# Fitting an antibody to a bacterial UPF0237 protein

A phenylalanine on a strand of the target meets both heavy and light chains of our starting antibody Fv. That target is UPF0237 protein HMPREF0373_02512, from Bacillota. Every structure and binding effect here is computed, not measured.

Target: MRENTMEKTTDKTIITVVGKDTVGIIAKVCTYLASNSINVLDISQTIVQDFFNMMMIVDMSSSAKPFADCVKELEQLGEEIGVKIRCQREEIFDMMHRI

Starting design: VH: QVQLPESGPRLVKPSETLSLTCSVSGESNSLSGYIYTWIRQHPGKGLEWIGNIDSSGKTNYSPSLKTRLTISIDTSKNQFYLRLNSATAADTAVYYCARNLAFYPFGLPTESMILVWGQGTTVTVSS VL: DIVMTQSPLSLPVTPGEPASISCRSSQSLLNFLGFYDLDWYLQKPGQSPQLLIYLEDLRASGVPDRFSGSGSGTYFTLKISRVEAEDVGVYYCMQSLESPPTFGQGTKVEIK

Modelled complex:
Amino acid sequence: MRENTMEKTTDKTIITVVGKDTVGIIAKVCTYLASNSINVLDISQTIVQDFFNMMMIVDMSSSAKPFADCVKELEQLGEEIGVKIRCQREEIFDMMHRI
Amino acid sequence: QVQLPESGPRLVKPSETLSLTCSVSGESNSLSGYIYTWIRQHPGKGLEWIGNIDSSGKTNYSPSLKTRLTISIDTSKNQFYLRLNSATAADTAVYYCARNLAFYPFGLPTESMILVWGQGTTVTVSS
Amino acid sequence: DIVMTQSPLSLPVTPGEPASISCRSSQSLLNFLGFYDLDWYLQKPGQSPQLLIYLEDLRASGVPDRFSGSGSGTYFTLKISRVEAEDVGVYYCMQSLESPPTFGQGTKVEIK
């Protein structure tokens, strides 16, 4: 009950994009996010030897759609671009132990 | 094109130290952004991961070899090294050095996508 | 350690026909980011291994599209849609979810 009035985890989502570097990956992902009122908090991206990989931290608190719908649509967007896109709640990411 | 030639003695006596060098050549002078790995292949058997090292000197070792194993790097020479103490006949194998990308900002595993392999060097442990 | 089990261990093939190799892990290979940490490597006769597939189904650069990966959980498949003579060698799956990374036993593909 109190969890509903004070979110222990922020409404943050980690978006990871991996695959062959092709034109327009970042633009297409960011366009999807903007169209759904999803604010980007951080982007880290690199391209090495034709491999594209990007991690984004986004704020879903004002999202036009529920998390589950965004996950499905981003995964589909990835298939259309030719990359793999996966989404995780920040709380899952924060439970990871570094070694 | 990057190349990872392995070098070192091809015959090692039992109880002595197996020592190999991997030289990184053919591209950038920087080892940064990569993970460097030793993998071996036993006669008539498959591949076995030994351990890796990054440009800062952080290592991960196979638990089965950890007590005998040292991997080190010299960034000024673009080389990384394998030392396996107390060699036995079971250490006879083809030894490969290999390289993959380091994805530190993303927390991805550091052992995937091994894109560059050396040609391999056969080490025999025998009297 | 995660045990990786390949089937079959020997695969005689006829050029032009499809081929399929399976790999089973002793536990799920799904990582916390939602990817499967499963690679496929080919070691052609007299050569070092080379990466074919990473993260379960992404082809490495220069790998022909007749090679495809699929799977989820604990069961993964490498398919060759039309085998060519240059495809002979030993195929290995490798998991990288847990340290130490571990390989399957290998599947030897040869022309029958």

Numbering is sequential along each chain. Each variant is made from, and compared with, the best design so far: the incumbent.

## 1. Heavy P105W + light F35D

Problem: Would these changes disrupt binding?

Solution: Yes, severely, the prediction says. In CDR-L1, light F35 lies against target T16, V18, K84 and R86, while heavy P105 in CDR-H3 only grazes target S44 and M55. The variant has no reliable pose to inspect. Losing the aromatic ring or replacing the rigid proline could each be responsible.

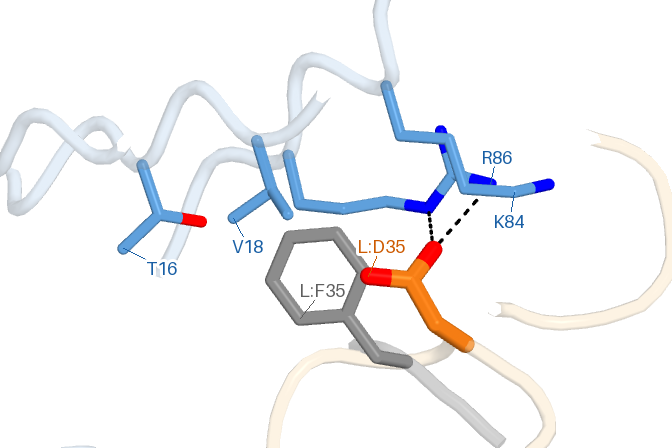
Light F35D near target T16, V18, K84 and R86, with the old side chain gray, the new orange and target residues blue. In every panel, a dashed line is a polar contact in that particular model; only those that persist from model to model count as bonds in the text.

## 2. Light G34D

Problem: Is predicted binding increased, decreased or unchanged?

Solution: Essentially unchanged. This CDR-L1 position keeps its backbone hydrogen bond to target R86. The aspartate also touches R86 and hydrogen-bonds to target Q88, but heavy L115 loses target F51, perhaps offsetting the gain.

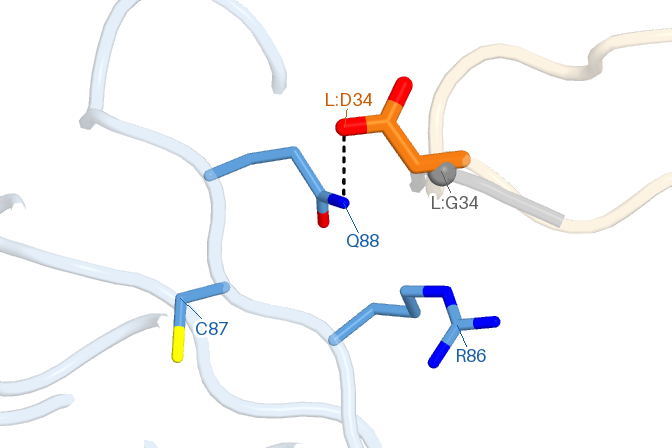
Light G34D near target R86 and Q88.

## 3. Heavy L115I

Problem: Is this variant a poorer binder than the incumbent?

Solution: No, it is predicted to be better, and becomes the incumbent. Both side chains reach from CDR-H3 to target F51, so the contacts do not explain the gain. Isoleucine's earlier branch may steady the loop.

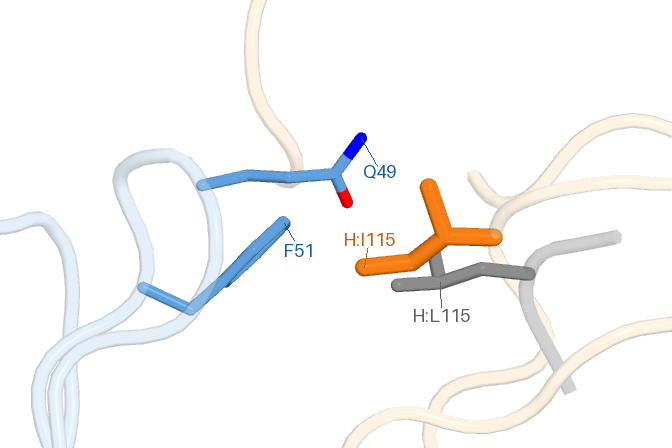
Heavy L115I near target Q49 and F51.

## 4. Heavy F106W + light Y54F

Problem: Would switching to this variant improve our hit?

Solution: No, the model predicts a major setback. In CDR-H3, heavy F106 covers target D42, S44 and M55; tryptophan keeps M55 but trades the others for M54. Light framework position 54 still touches target F51 without its hydroxyl. Heavy P105 and light L33 lose target M55, and heavy L101 loses F51. The larger ring may displace its neighbors, though either change could be at fault.

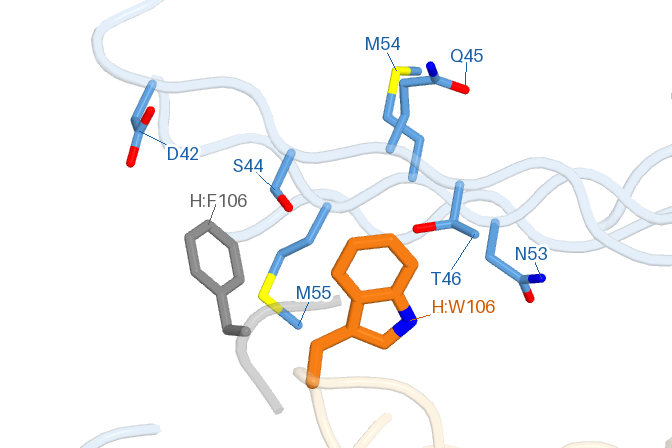
Heavy F106W near target D42, S44, M54 and M55.

## 5. Heavy F103Q + L108I

Problem: Do you think this pair pushes affinity up or down?

Solution: Up, by prediction, and both CDR-H3 changes carry forward. Heavy F103 has no stable target contact in the incumbent, and glutamine merely brushes target N53. Heavy I108 retains leucine's contacts with target M55, F93 and H97. A polar residue may suit position 103 better, but neither change can be credited alone.

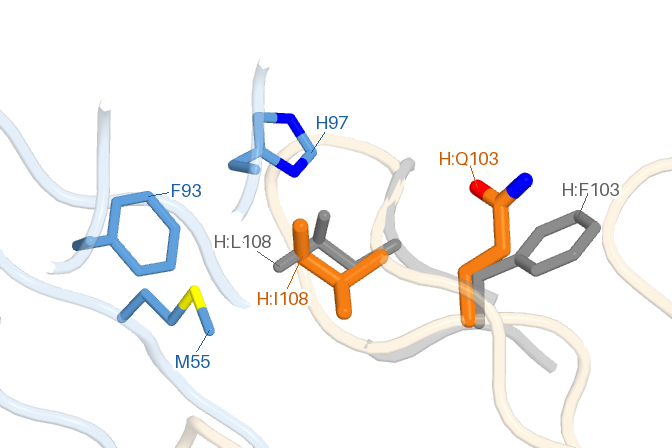
Heavy F103Q + L108I, with target M55, F93 and H97.

## 6. Heavy E111L

Problem: Would this change disrupt binding?

Solution: No, it greatly enhances predicted binding and gives us a new incumbent. The CDR-H3 glutamate makes no lasting contact, whereas leucine settles against target V18 and N53. Heavy Q103 and T110 gain hydrogen bonds to target T46 and N53, respectively, although heavy P105 loses some contacts. Leucine probably covers nonpolar surface where a charge would be costly to bury.

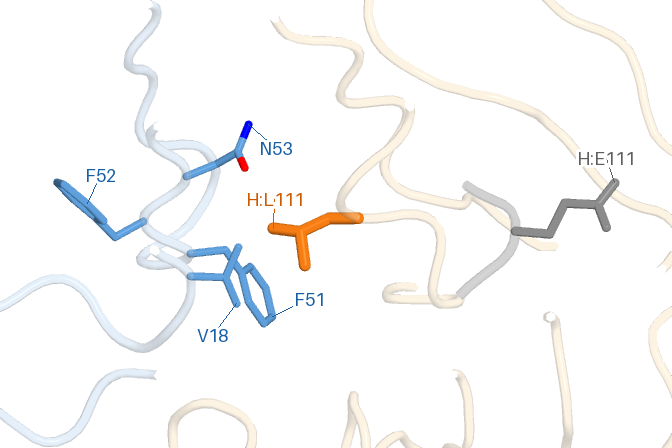
Heavy E111L near target V18 and N53, with the old binder overlaid on the new pose.

## 7. Light S61N

Problem: Would you class predicted binding as increased, decreased or unchanged?

Solution: Unchanged, or nearly so. This CDR-L2 serine hydrogen-bonds to target D50. Asparagine instead bonds to the backbone of target Q49 and touches F51, apparently an even exchange.

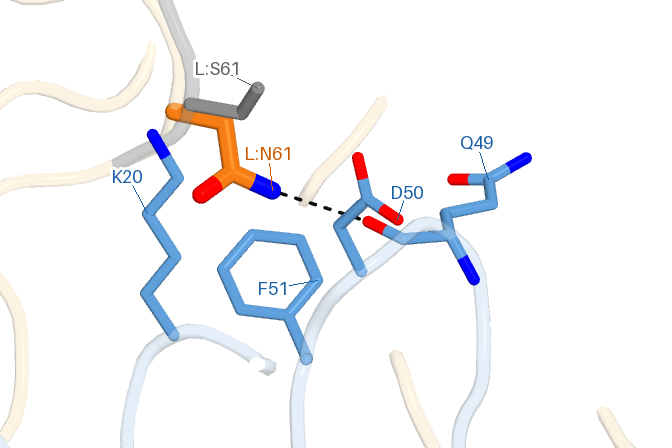
Light S61N near target Q49, D50 and F51.

## 8. Light F32L

Problem: Does this variant bind more poorly than the incumbent?

Solution: No, the two are predicted to be about equivalent. Leucine preserves the CDR-L1 contact with target M96, suggesting that no aromatic ring is needed here.

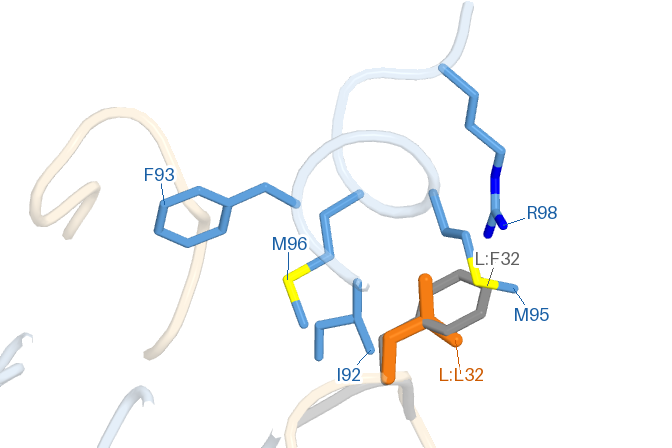
Light F32L near target F93 and M96.

## 9. Heavy F106K + light Y54W

Problem: Would replacing the incumbent with this variant be an improvement?

Solution: No, it is a predicted setback. Lysine forms a salt bridge with target D42 and keeps M55, but gives up phenylalanine's contacts with I43, S44 and I57. Light W54 touches target G19 as well as F51, while light L33 loses target M55 and light L58 loses V18. The charge pair may not repay the lost packing, though the tryptophan could also be costly.

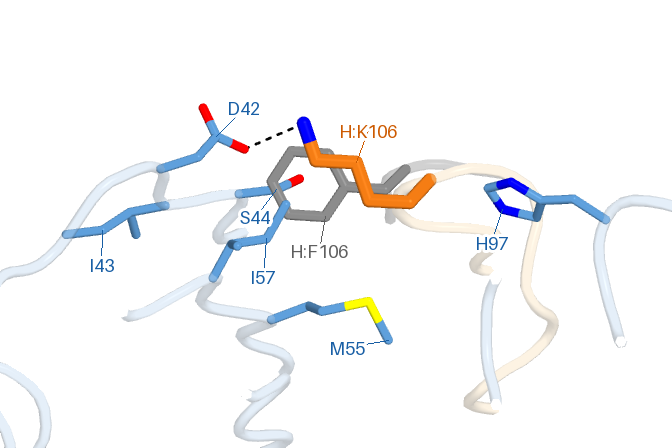
Heavy F106K near target D42, I43, S44, M55 and I57.

## 10. Heavy L111E + M113V

Problem: In your opinion, does affinity go up or down?

Solution: Far down, according to the model. Glutamate abandons target V18 and N53, and the shorter valine, also in CDR-H3, loses methionine's hold on target F51. Heavy Q103's hydrogen bond to target T46 disappears too. Undoing the gain of variant 6 probably explains much of this; valine's share is unknown.

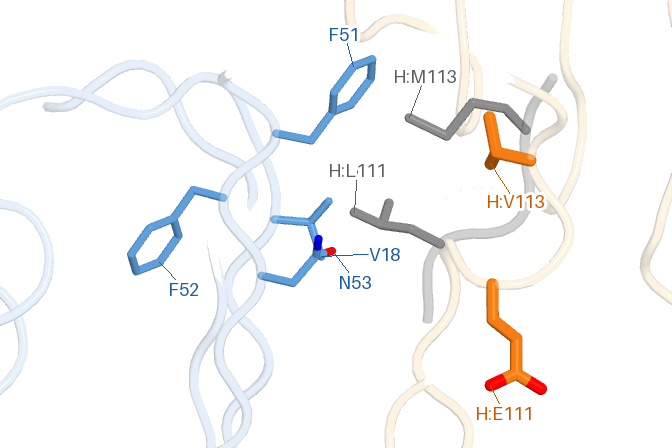
Heavy L111E + M113V near target V18, F51 and N53.

## 11. Heavy I108A + T110W

Problem: Would these CDR-H3 changes disrupt binding?

Solution: Yes, predicted binding weakens. Alanine keeps target F93 but loses M55. Tryptophan spreads over target T16, V18 and N53, sacrificing threonine's hydrogen bond to N53. Heavy L111 loses target V18, so the new ring may just take over surface already covered. The two effects cannot be separated.

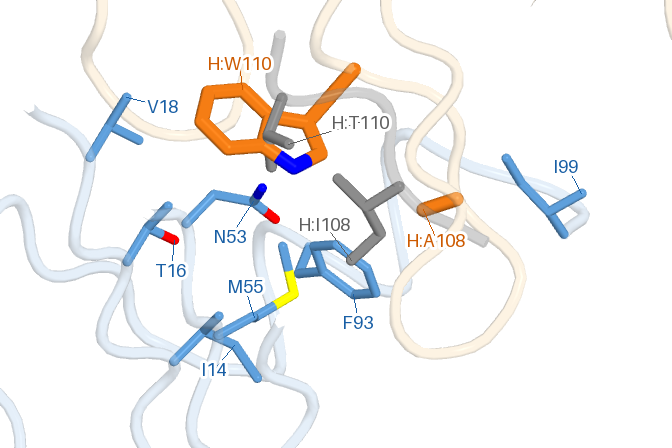
Heavy I108A + T110W near target T16, V18, N53, M55 and F93.

## 12. Light F32I

Problem: Is the expected effect an increase, a decrease or no change?

Solution: No appreciable change. Isoleucine keeps target M96 and adds I92 and F93. As with leucine, the position seems tolerant of different hydrophobic shapes, and extra contact brings no clear reward.

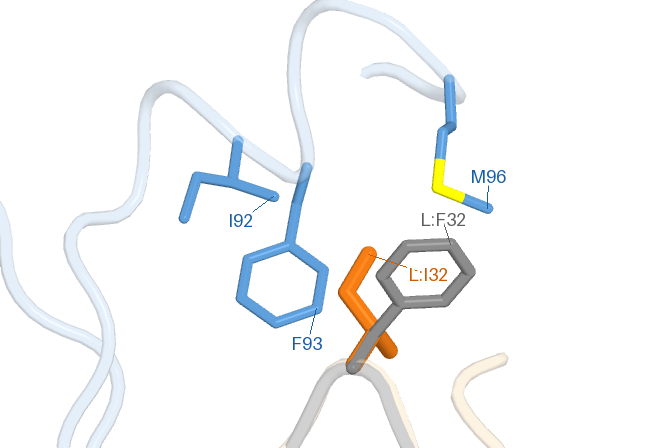
Light F32I near target I92, F93 and M96.

## 13. Light F35W + D57Y

Problem: Is this a poorer binder than the incumbent?

Solution: Yes, it is predicted to be much poorer. Tryptophan retains phenylalanine's partners and adds target I85. In CDR-L2, tyrosine touches target K84 but cannot replace aspartate's salt bridge to it. Light L33 loses target M55, and light L55 loses V18. The lost charge pair, crowding by larger rings, or both may be responsible.

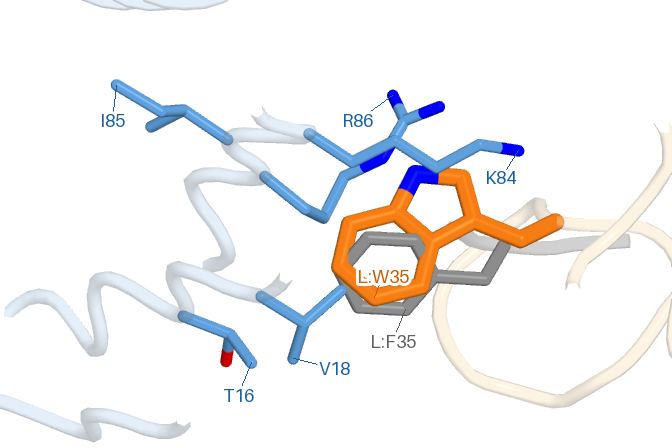
Light F35W near target T16, V18, K84, I85 and R86.

## 14. Light Y54Q

Problem: Would adopting this variant improve our hit?

Solution: No, the prediction is a step back. Glutamine still touches target F51, but heavy L101 loses that residue, and heavy Q103 and T110 lose their hydrogen bonds to the target. Tyrosine may help position the heavy loop. Its ring alone may not suffice, since the paired variants carrying phenylalanine or tryptophan also fall behind.

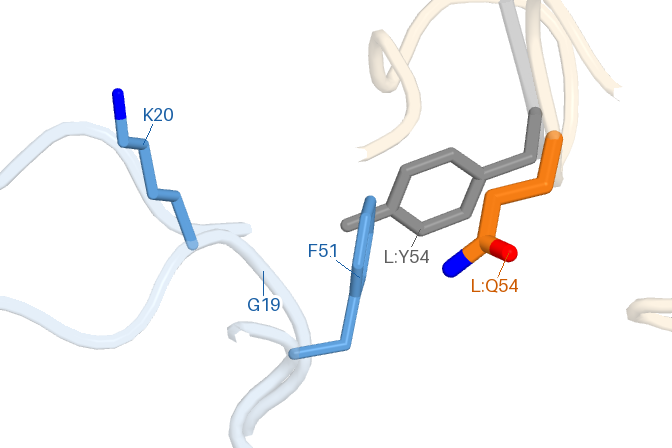
Light Y54Q near target G19, K20 and F51.

## 15. Light L33F

Problem: Which way would you expect affinity to move?

Solution: Down, in the model. Phenylalanine keeps this CDR-L1 position against target M55 and F93, but the backbone hydrogen bond to target Q88 shifts to light F32, and heavy I108 loses M55. The ring probably crowds a patch that both chains share.

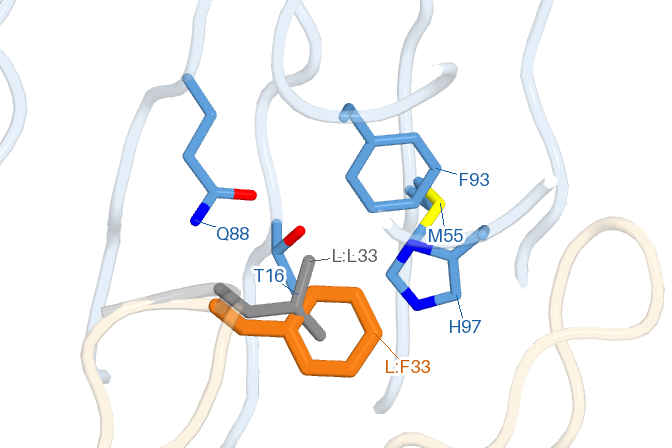
Light L33F near target M55, Q88 and F93.

## What the target wants

The best design is variant 6, which carries heavy F103Q + L108I + E111L + L115I and the original light chain. Its pose is confidently modelled, and its predicted binding far exceeds that of the start.

Final design: VH: QVQLPESGPRLVKPSETLSLTCSVSGESNSLSGYIYTWIRQHPGKGLEWIGNIDSSGKTNYSPSLKTRLTISIDTSKNQFYLRLNSATAADTAVYYCARNLAQYPFGIPTLSMIIVWGQGTTVTVSS VL: DIVMTQSPLSLPVTPGEPASISCRSSQSLLNFLGFYDLDWYLQKPGQSPQLLIYLEDLRASGVPDRFSGSGSGTYFTLKISRVEAEDVGVYYCMQSLESPPTFGQGTKVEIK

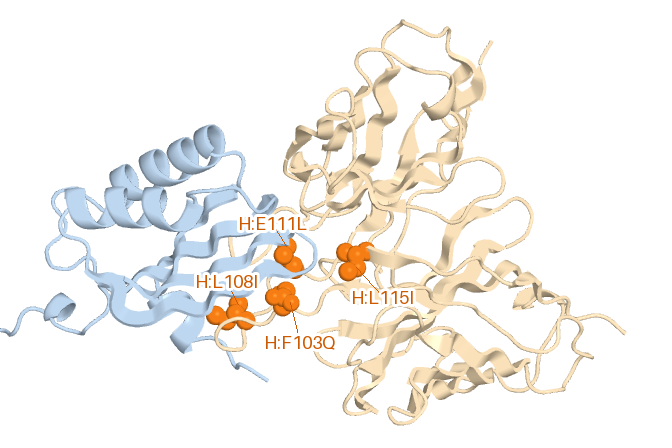
The final complex, target pale blue and binder pale orange, with side chains that differ from the start as orange spheres.

The predictions favor close-fitting hydrophobic side chains across the target's strands, most clearly leucine at heavy 111 against target V18 and N53. Around target F51, they favor isoleucine at heavy 115 and tyrosine at light 54, alongside heavy L101 and M113. Heavy F106, heavy I108 and light L33 share target M55, while light F35 covers target T16, V18, K84 and R86.

Polar partners complete the modelled interface. Light E56 and D57 form salt bridges with target K84, heavy Q103 and T110 hydrogen-bond to target T46 and N53, and the CDR-L1 backbone bonds to target R86 and Q88. Light 32, 34 and 61 tolerate the alternatives tried.

The predictions argue against glutamate at heavy 111, glutamine at light 54 and phenylalanine at light 33. Less certainly, because those changes come in pairs, they discourage larger rings or charges at heavy 106 and light 35, shorter side chains at heavy 108 and 113, and removing the charge at light 57.